Q: The target is a carbonic anhydrase from Planctomycetota: MSFCTAINCMDGRIQLLVIPFLQTRFKAEFVDCITEPGPVRVFDQTTDPAMLKSILTRIDISVNHHGSSQIAVCAHPDCSGNPVEDEVQKAQLKKATAFLKETYPAVTVAGFWIESNQQPQEYC

The starting nanobody, numbered sequentially along its chain, is: QVQLVESGGGLVQPGGSLRLSCAASGFIYYILFWGWYRQAPGKQRELVARFFDYGFASYADSVKGRFTISGDNAKNTVYLQMNSLKPEDTAVYYCNALAIVRGTPGKAQAYWGQGTQVTVSS

The predicted pose of the binder on its target:
Amino acid sequence: MSFCTAINCMDGRIQLLVIPFLQTRFKAEFVDCITEPGPVRVFDQTTDPAMLKSILTRIDISVNHHGSSQIAVCAHPDCSGNPVEDEVQKAQLKKATAFLKETYPAVTVAGFWIESNQQPQEYC
Amino acid sequence: QVQLVESGGGLVQPGGSLRLSCAASGFIYYILFWGWYRQAPGKQRELVARFFDYGFASYADSVKGRFTISGDNAKNTVYLQMNSLKPEDTAVYYCNALAIVRGTPGKAQAYWGQGTQVTVSS
């Protein structure tokens, strides 16, 4: 069995866009879904360190126990859990992606921006 | 400001055991995770083990079943119990922590110890 990791907003509007896309993009049978309301903000703002630790623990399970060799970080406009301008959220996406590349240097990490009702676009 | 200090390294024969300790000091608000890395001469630094609370730990394939990482967040200390040591485990072992310091909220940063030598030879 092959796994990849997806760090994504909990927003239901994008789940069926993201999961099948990643299965194809990473050639993974399963996508471990790690969701929060606007998770890219958690990597930029650590005012909730317990949430950041929970996300990192779930990433570690996906990478080191399931053997995921690719991580996707996803962000999308009109996110209630992260109500910032799109360019601010895109900057947060870059920062989260860079942080995970440093933390898991043997894993492929990519950031994706998902416009409404469109396939994810690799942004970083 | 934040200092990580390793101890417990040394010379041991193959099949032996060592226990490494790493204590963090300074103005620490929150430790997100601990890690042990090692670097053998002429090789790149590699992750050996990573520790999160609640018994979650991960290990490099080369050490699974032989090494155990554990932590005591009340003492800001992480441990690496190394059993069934092999010559290929010879390296400088570094502890690492991802932490948030007091007085600068919002930024998690990695901190590293100076390293402790482990030598496994007959």
């Amino acid at each position: 069995m092959s796994f990849c990791t997806a760090i994504n907003c909990m927003d239901g509007r994008i789940q069926l866009l993201v999961i099948p896309f990643l299965q194809t993009r990473f050639k993974a049978e399963f996508v471990d879904c790690i969701t929060e309301p606007g998770p890219v903000r958690v990597f930029d703002q650590t005012t909730d360190p317990a949430m950041l630790k929970s996300i990192l623990t779930r990433i570690d399970i996906s990478v080191n126990h399931h053997g995921s060799s690719q991580i996707a970080v996803c962000a999308h406009p009109d996110c209630s859990g992260n109500p910032v301008e799109d360019e601010v959220q895109k900057a947060q996406l870059k920062k989260a992606t860079a942080f995970l590349k440093e933390t898991y240097p043997a894993v492929t990490v990519a950031g994706f921006w998902i416009e409404s009702n469109q396939q994810p676009q690799e942004y970083c | 400001q934040v200092q990580l200090v390793e101890s417990g390294g040394g010379l041991v024969q193959p099949g032996g055991s060592l226990r490494l300790s790493c204590a963090a000091s300074g103005f620490i608000y929150y430790i997100l995770f601990w890690g042990w890395y090692r670097q053998a001469p002429g090789k790149q630094r590699e992750l050996v083990a990573r520790f999160f609370d609640y018994g979650f730990a991960s290990y490099a394939d080369s050490v699974k079943g032989r090494f155990t990482i554990s932590g005591d967040n009340a003492k800001n200390t992480v441990y690496l119990q190394m059993n069934s040591l092999k010559p290929e485990d010879t390296a400088v072992y570094y502890c690492n922590a991802l932490a948030i310091v007091r007085g600068t909220p919002g930024k998690a940063q990695a901190y590293w110890g100076q390293g402790t030598q482990v030598t496994v030879s007959s």

A: The structures and binding effects that follow may be plausible, but all are computed, not measured.

Q: Would the variant with S58M and L98R be expected to bind more weakly than the starting design, or more strongly?

A: Far more weakly, most likely. The binder's S58, in CDR2, hydrogen-bonds to the target's D60 and N64, while its L98, in CDR3, rests against the target's F99. With both edits, no reliable complex emerges. Methionine lacks the hydroxyl and arginine puts a charge against an aromatic ring, so either could be responsible. The starting design remains the incumbent.

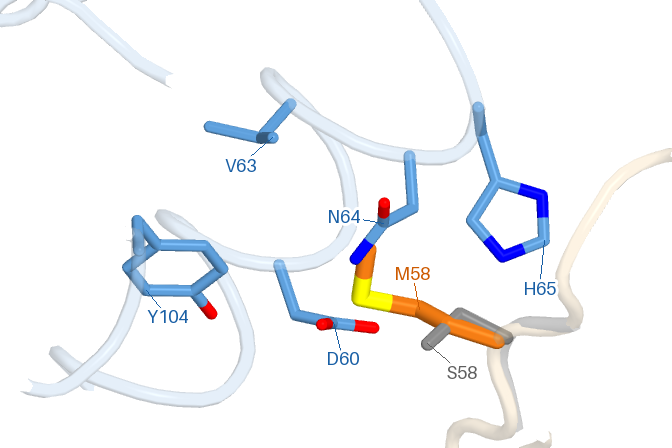
S58M overlaid on the starting pose near the target's D60, N64 and H65, with the old side chain gray, the new one orange and target residues blue. These views use one predicted model apiece and draw its polar contacts as dashes; the text follows the consensus of the predictions, so the two can differ.

Q: Predicted gain, loss or no change from F56Y?

A: Gain. This CDR2 ring lies against T57 and I61 on a target helix. Tyrosine keeps those contacts and adds hydrogen bonds to both the side chain and backbone of the target's D60, which probably outweigh a lost backbone hydrogen bond from the binder's A57 to the target's H65. This variant becomes the incumbent.

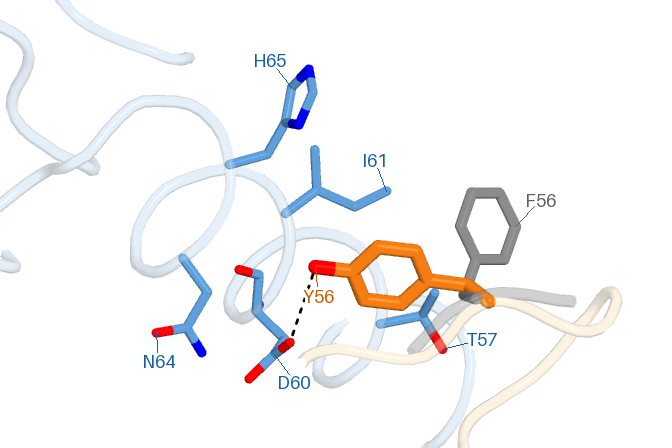
F56Y with the target's T57, D60, I61, N64 and H65.

Q: Briefly: F33D and predicted binding?

A: It impairs it severely. The binder's F33, in CDR1, sits against the target's L56 and T103, and with aspartate there the nanobody has no dependable placement. A short, charged side chain is probably a poor cover for leucine. The incumbent stays.

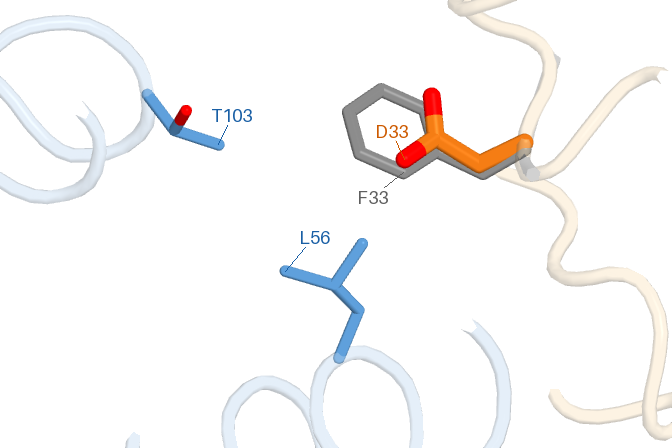
F33D overlaid on the incumbent's pose, with the target's L56 and T103.

Q: True or false: D53Y strengthens modelled binding to the target.

A: False; it gets much weaker. The binder's D53, in CDR2, touches the target's K53 and T57, with a backbone hydrogen bond to the latter. The tyrosine variant finds no convincing pose. Losing a negative charge beside lysine may hurt, as may the added bulk. The edit is dropped.

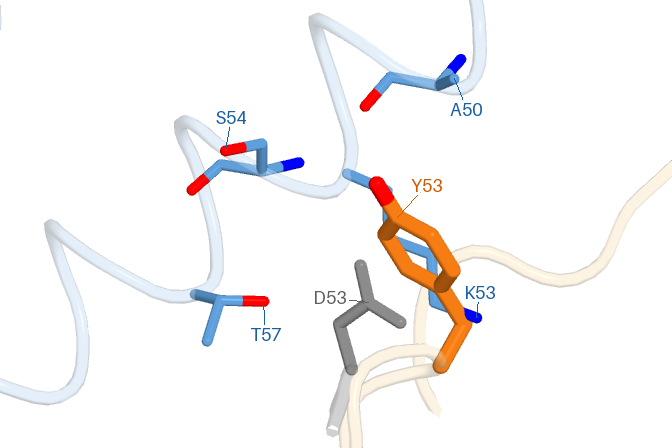
D53Y overlaid on the incumbent's pose, with the target's A50, K53, S54 and T57.

Q: Does Y30F with S58N compromise predicted recognition of the target?

A: Yes, recognition is compromised. In CDR1, phenylalanine keeps the tyrosine's contacts with the target's P49, A50 and K53. Asparagine at binder position 58 still touches the target's N64 but loses the hydrogen bond to D60, and the binder's G106 loses its backbone bond to the target's T46. The contacts cast suspicion on S58N, though this pair cannot settle the matter. Neither edit is kept.

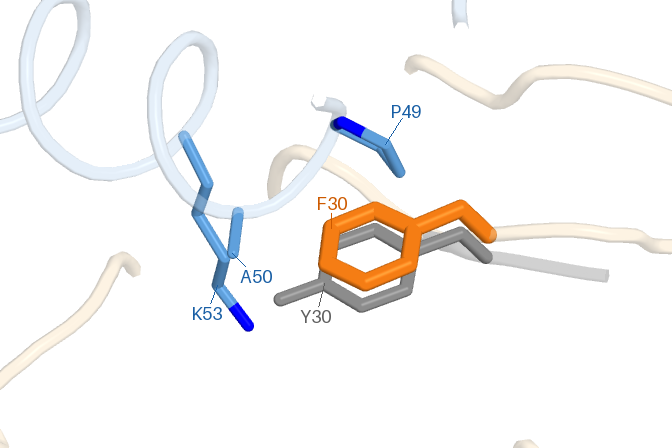
Y30F with the target's P49, A50 and K53.

Q: I only have budget for variants predicted to improve binding. Does Y30E with K107A qualify?

A: It doesn't; predicted binding goes down. Glutamate forms a salt bridge with the target's K53 but gives up the ring's packing on P49, A50 and K53. In CDR3, K107 only grazes the target's T46, whereas alanine contacts D44. Elsewhere, the binder's R50 and S58 gain polar contacts while its Y56 and G106 each lose a hydrogen bond. The new bonds seem not to repay the losses, and the incumbent stands.

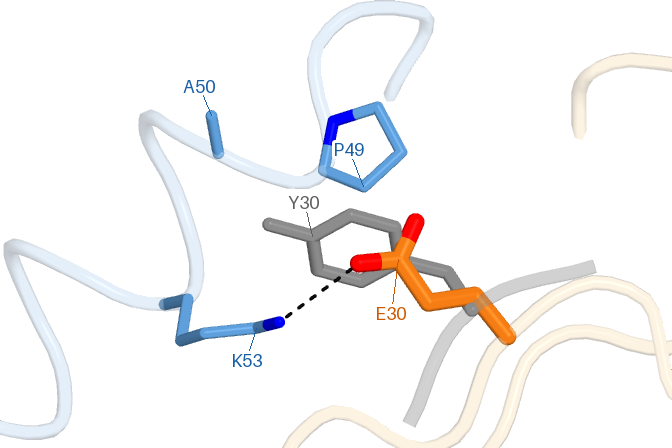
Y30E with the target's P49, A50 and K53.

Q: Would F33G with I100E be expected to bind more weakly than the incumbent, or more strongly?

A: Much more weakly, most likely. Glycine removes the ring covering the target's L56 and T103, and glutamate replaces a nonpolar CDR3 side chain that leans on the target's T46. No trustworthy complex results. That fits a need for the ring, as F33D suggests, but I100E may contribute. Both are discarded.

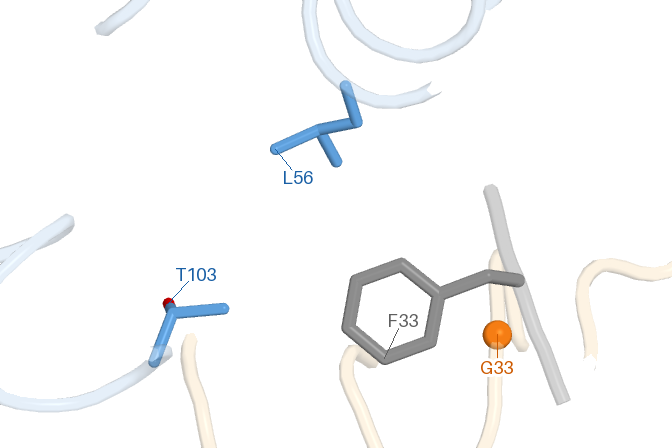
F33G with the target's L56 and T103.

Q: Predicted gain, loss or no change from F33L with G106R?

A: Loss. Leucine only brushes the target's L56 and no longer reaches T103, so being hydrophobic may not be enough at binder position 33. Arginine loses the backbone hydrogen bond that G106 makes to the target's T46, perhaps because the loop needs glycine's flexibility. The blame cannot be divided, and neither edit carries forward.

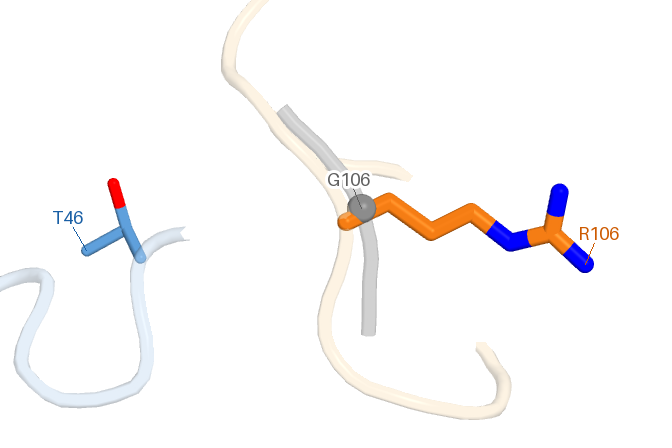
G106R with the target's T46.

Q: Briefly: S58N alone and predicted binding?

A: It impairs it sharply. Asparagine again touches the target's N64 without serine's hydrogen bond to D60. The binder's R50 and Y56 also lose their bonds to the target backbone at T103 and D60, respectively. A small hydroxyl seems to fit this network better than a larger amide. The contacts do not clearly explain why the drop is steeper than with Y30F alongside. Serine stays.

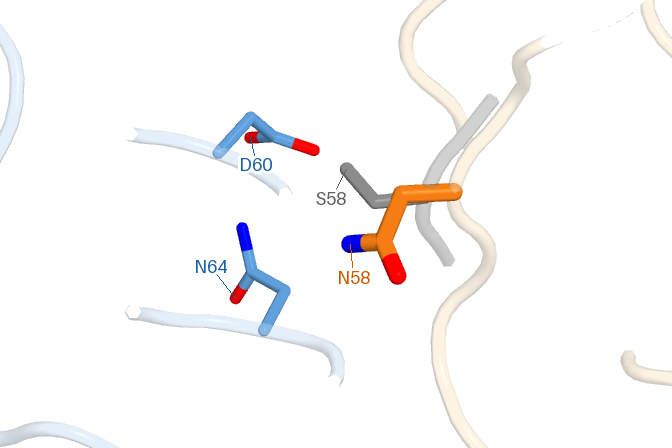
S58N with the target's D60 and N64.

Q: True or false: Y30K strengthens modelled binding.

A: False; it gets far weaker. The tyrosine spans the target's P49, A50 and K53, whereas the lysine variant has no well-defined pose. Removing the ring and placing a positive charge beside the target's lysine are both plausible causes. The incumbent is unchanged.

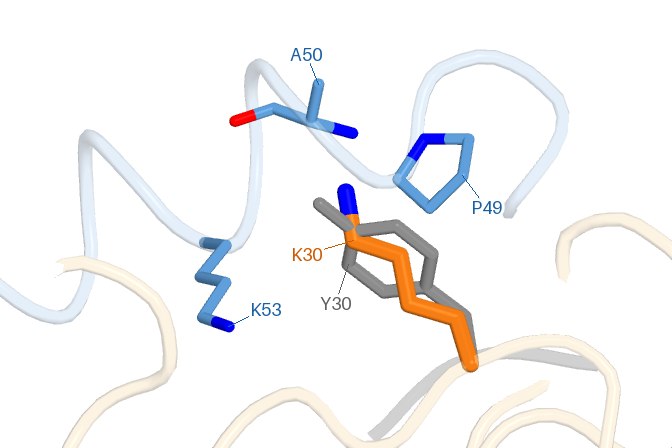
Y30K overlaid on the incumbent's pose, with the target's P49, A50 and K53.

Q: Does F52L compromise predicted recognition of the target?

A: Yes, it does. In CDR2, leucine touches the same target residues as phenylalanine: L56, T57 and D60. Meanwhile, the binder's R50 trades its hydrogen bond to the target's T103 backbone for a salt bridge with D60. These contacts offer no clear explanation, though the broader ring may fill the space better. Phenylalanine is retained.

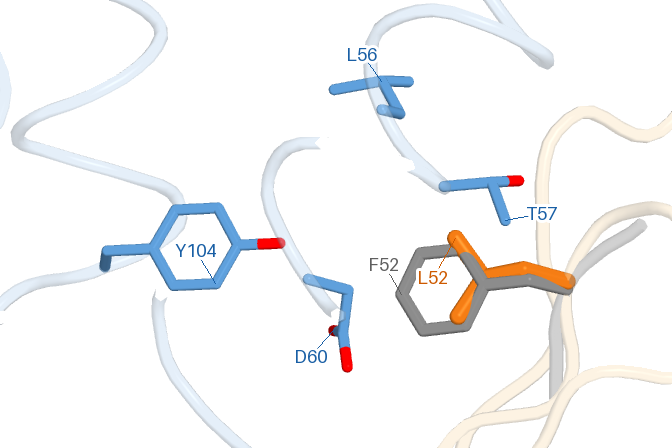
F52L with the target's L56, T57, D60 and Y104.

Q: My budget covers only predicted improvements. Does Y30L qualify?

A: It doesn't; predicted binding falls. Leucine makes only glancing contact with the target's P49 and K53 and none with A50, all of which tyrosine covers. Since no new charge is involved, this suggests that the ring's reach and flat face matter in themselves. Tyrosine stays.

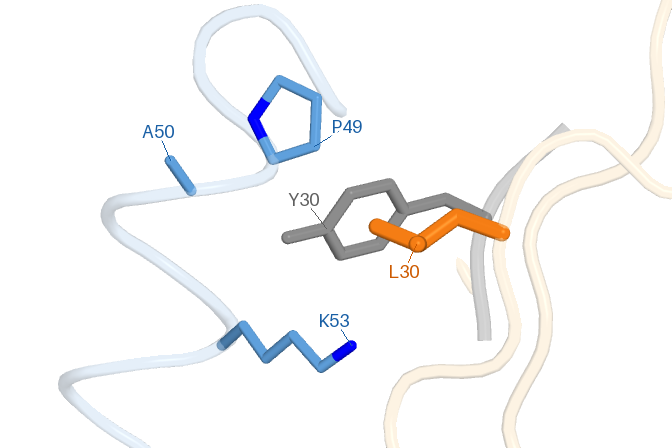
Y30L with the target's P49, A50 and K53.

Q: Would F52L with A57T be expected to bind more weakly than the incumbent, or more strongly?

A: Far more weakly, most likely. The binder's F52 lies across the target's L56, T57 and D60, while its A57 has no lasting target contact. The pair yields no credible pose. F52L alone does less harm, so the branched threonine appears to add to the damage, perhaps by disturbing CDR2 between Y56 and S58. Both edits are dropped.

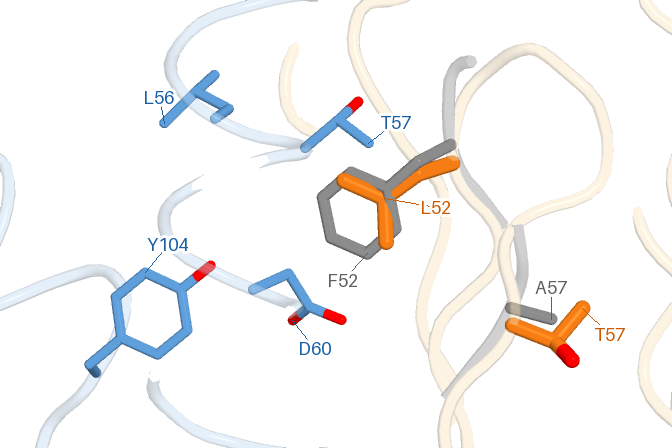
F52L and A57T with the target's L56, T57, D60 and Y104.

Q: Predicted gain, loss or no change from V101T with A110H?

A: Gain. Neither original CDR3 residue holds a steady contact with the target, nor does the new threonine. Histidine, however, reaches the target's helical E102 and T103 and hydrogen-bonds to T103, making it the likelier contributor. The binder's R50 also gains a salt bridge to the target's D60, while its D53 loses packing on the target's K53 and T57. Both edits enter the incumbent.

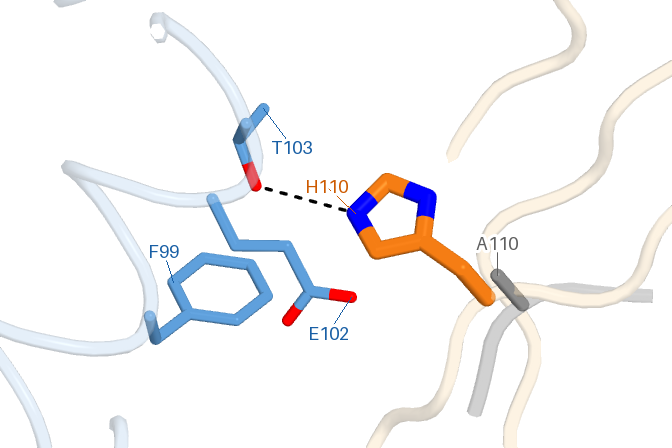
A110H with the target's F99, E102 and T103.

Q: Briefly: H110A and predicted binding?

A: It impairs it. Restoring alanine removes the contacts with the target's E102 and T103, although the binder's D53 again touches the target's K53. Because V101T remains, this isolates the histidine's value, probably as a ring that both packs and hydrogen-bonds. H110 stays.

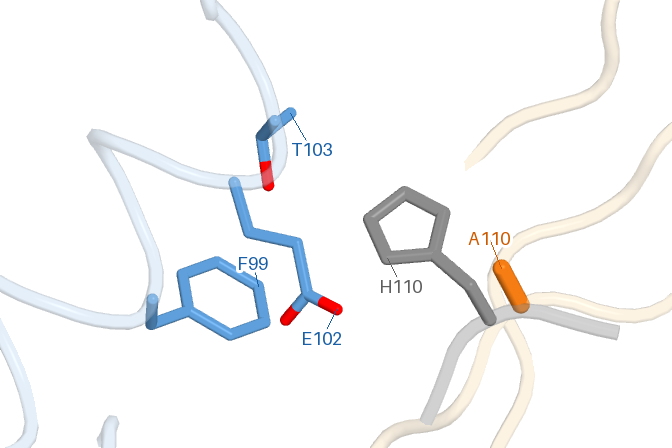
H110A with the target's F99, E102 and T103.

Q: True or false: R102E in the binder strengthens modelled binding.

A: True, it improves. The CDR3 arginine has no persistent target contact, and glutamate just skims the target's Q45. The gains lie nearby: the binder's P105 settles against Q45, and its K107 forms a salt bridge with the target's D44. The charge reversal may act indirectly, by repositioning CDR3 against this target loop. This variant becomes the incumbent.

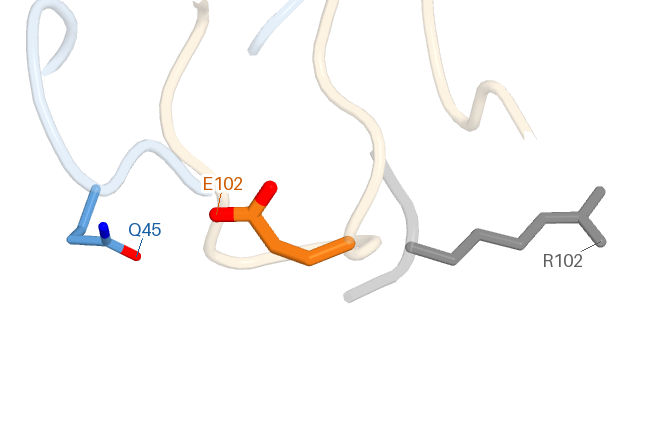
The binder's R102E with the target's Q45.

Q: Which design comes out best overall?

A: The one carrying F56Y, V101T, R102E and A110H, which has a confidently modelled interface and is predicted to bind far better than the start: QVQLVESGGGLVQPGGSLRLSCAASGFIYYILFWGWYRQAPGKQRELVARFFDYGYASYADSVKGRFTISGDNAKNTVYLQMNSLKPEDTAVYYCNALAITEGTPGKAQHYWGQGTQVTVSS

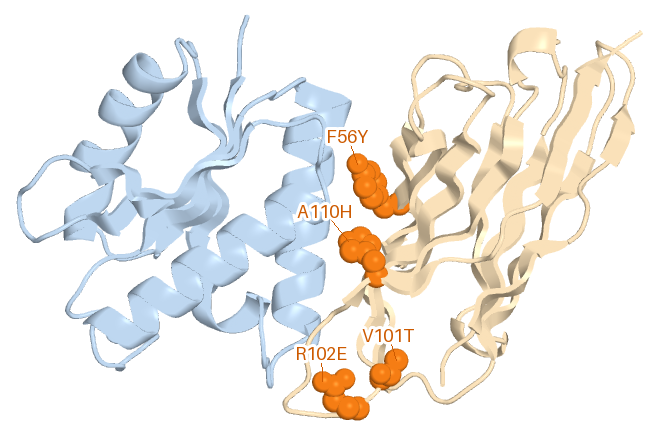
The whole final complex, with the target pale blue, the binder pale orange and the side chains that differ from the start as orange spheres.

Q: What does this target want from a binder?

A: The predictions favor broad aromatic side chains along its helical face: binder Y30 over target P49 and K53, binder F33 over target L56 and T103, and binder F52 over target L56, T57 and D60. The binder's L32 and L98 add nonpolar packing on the target's L56 and F99, respectively.

They also favor well-placed polar groups. The target's D60 takes hydrogen bonds from the binder's Y56 and small S58, plus a salt bridge from its R50. A histidine at binder position 110 engages the target's T103. The target loop from D44 to T47 is met by the binder's P105, G106 backbone and positively charged K107, apparently helped by glutamate at binder position 102.

The predictions argue against shrinking or charging the aromatics at binder positions 30, 33 and 52, enlarging S58, or replacing D53 with tyrosine. The favored edits add contacts while leaving that aromatic core in place.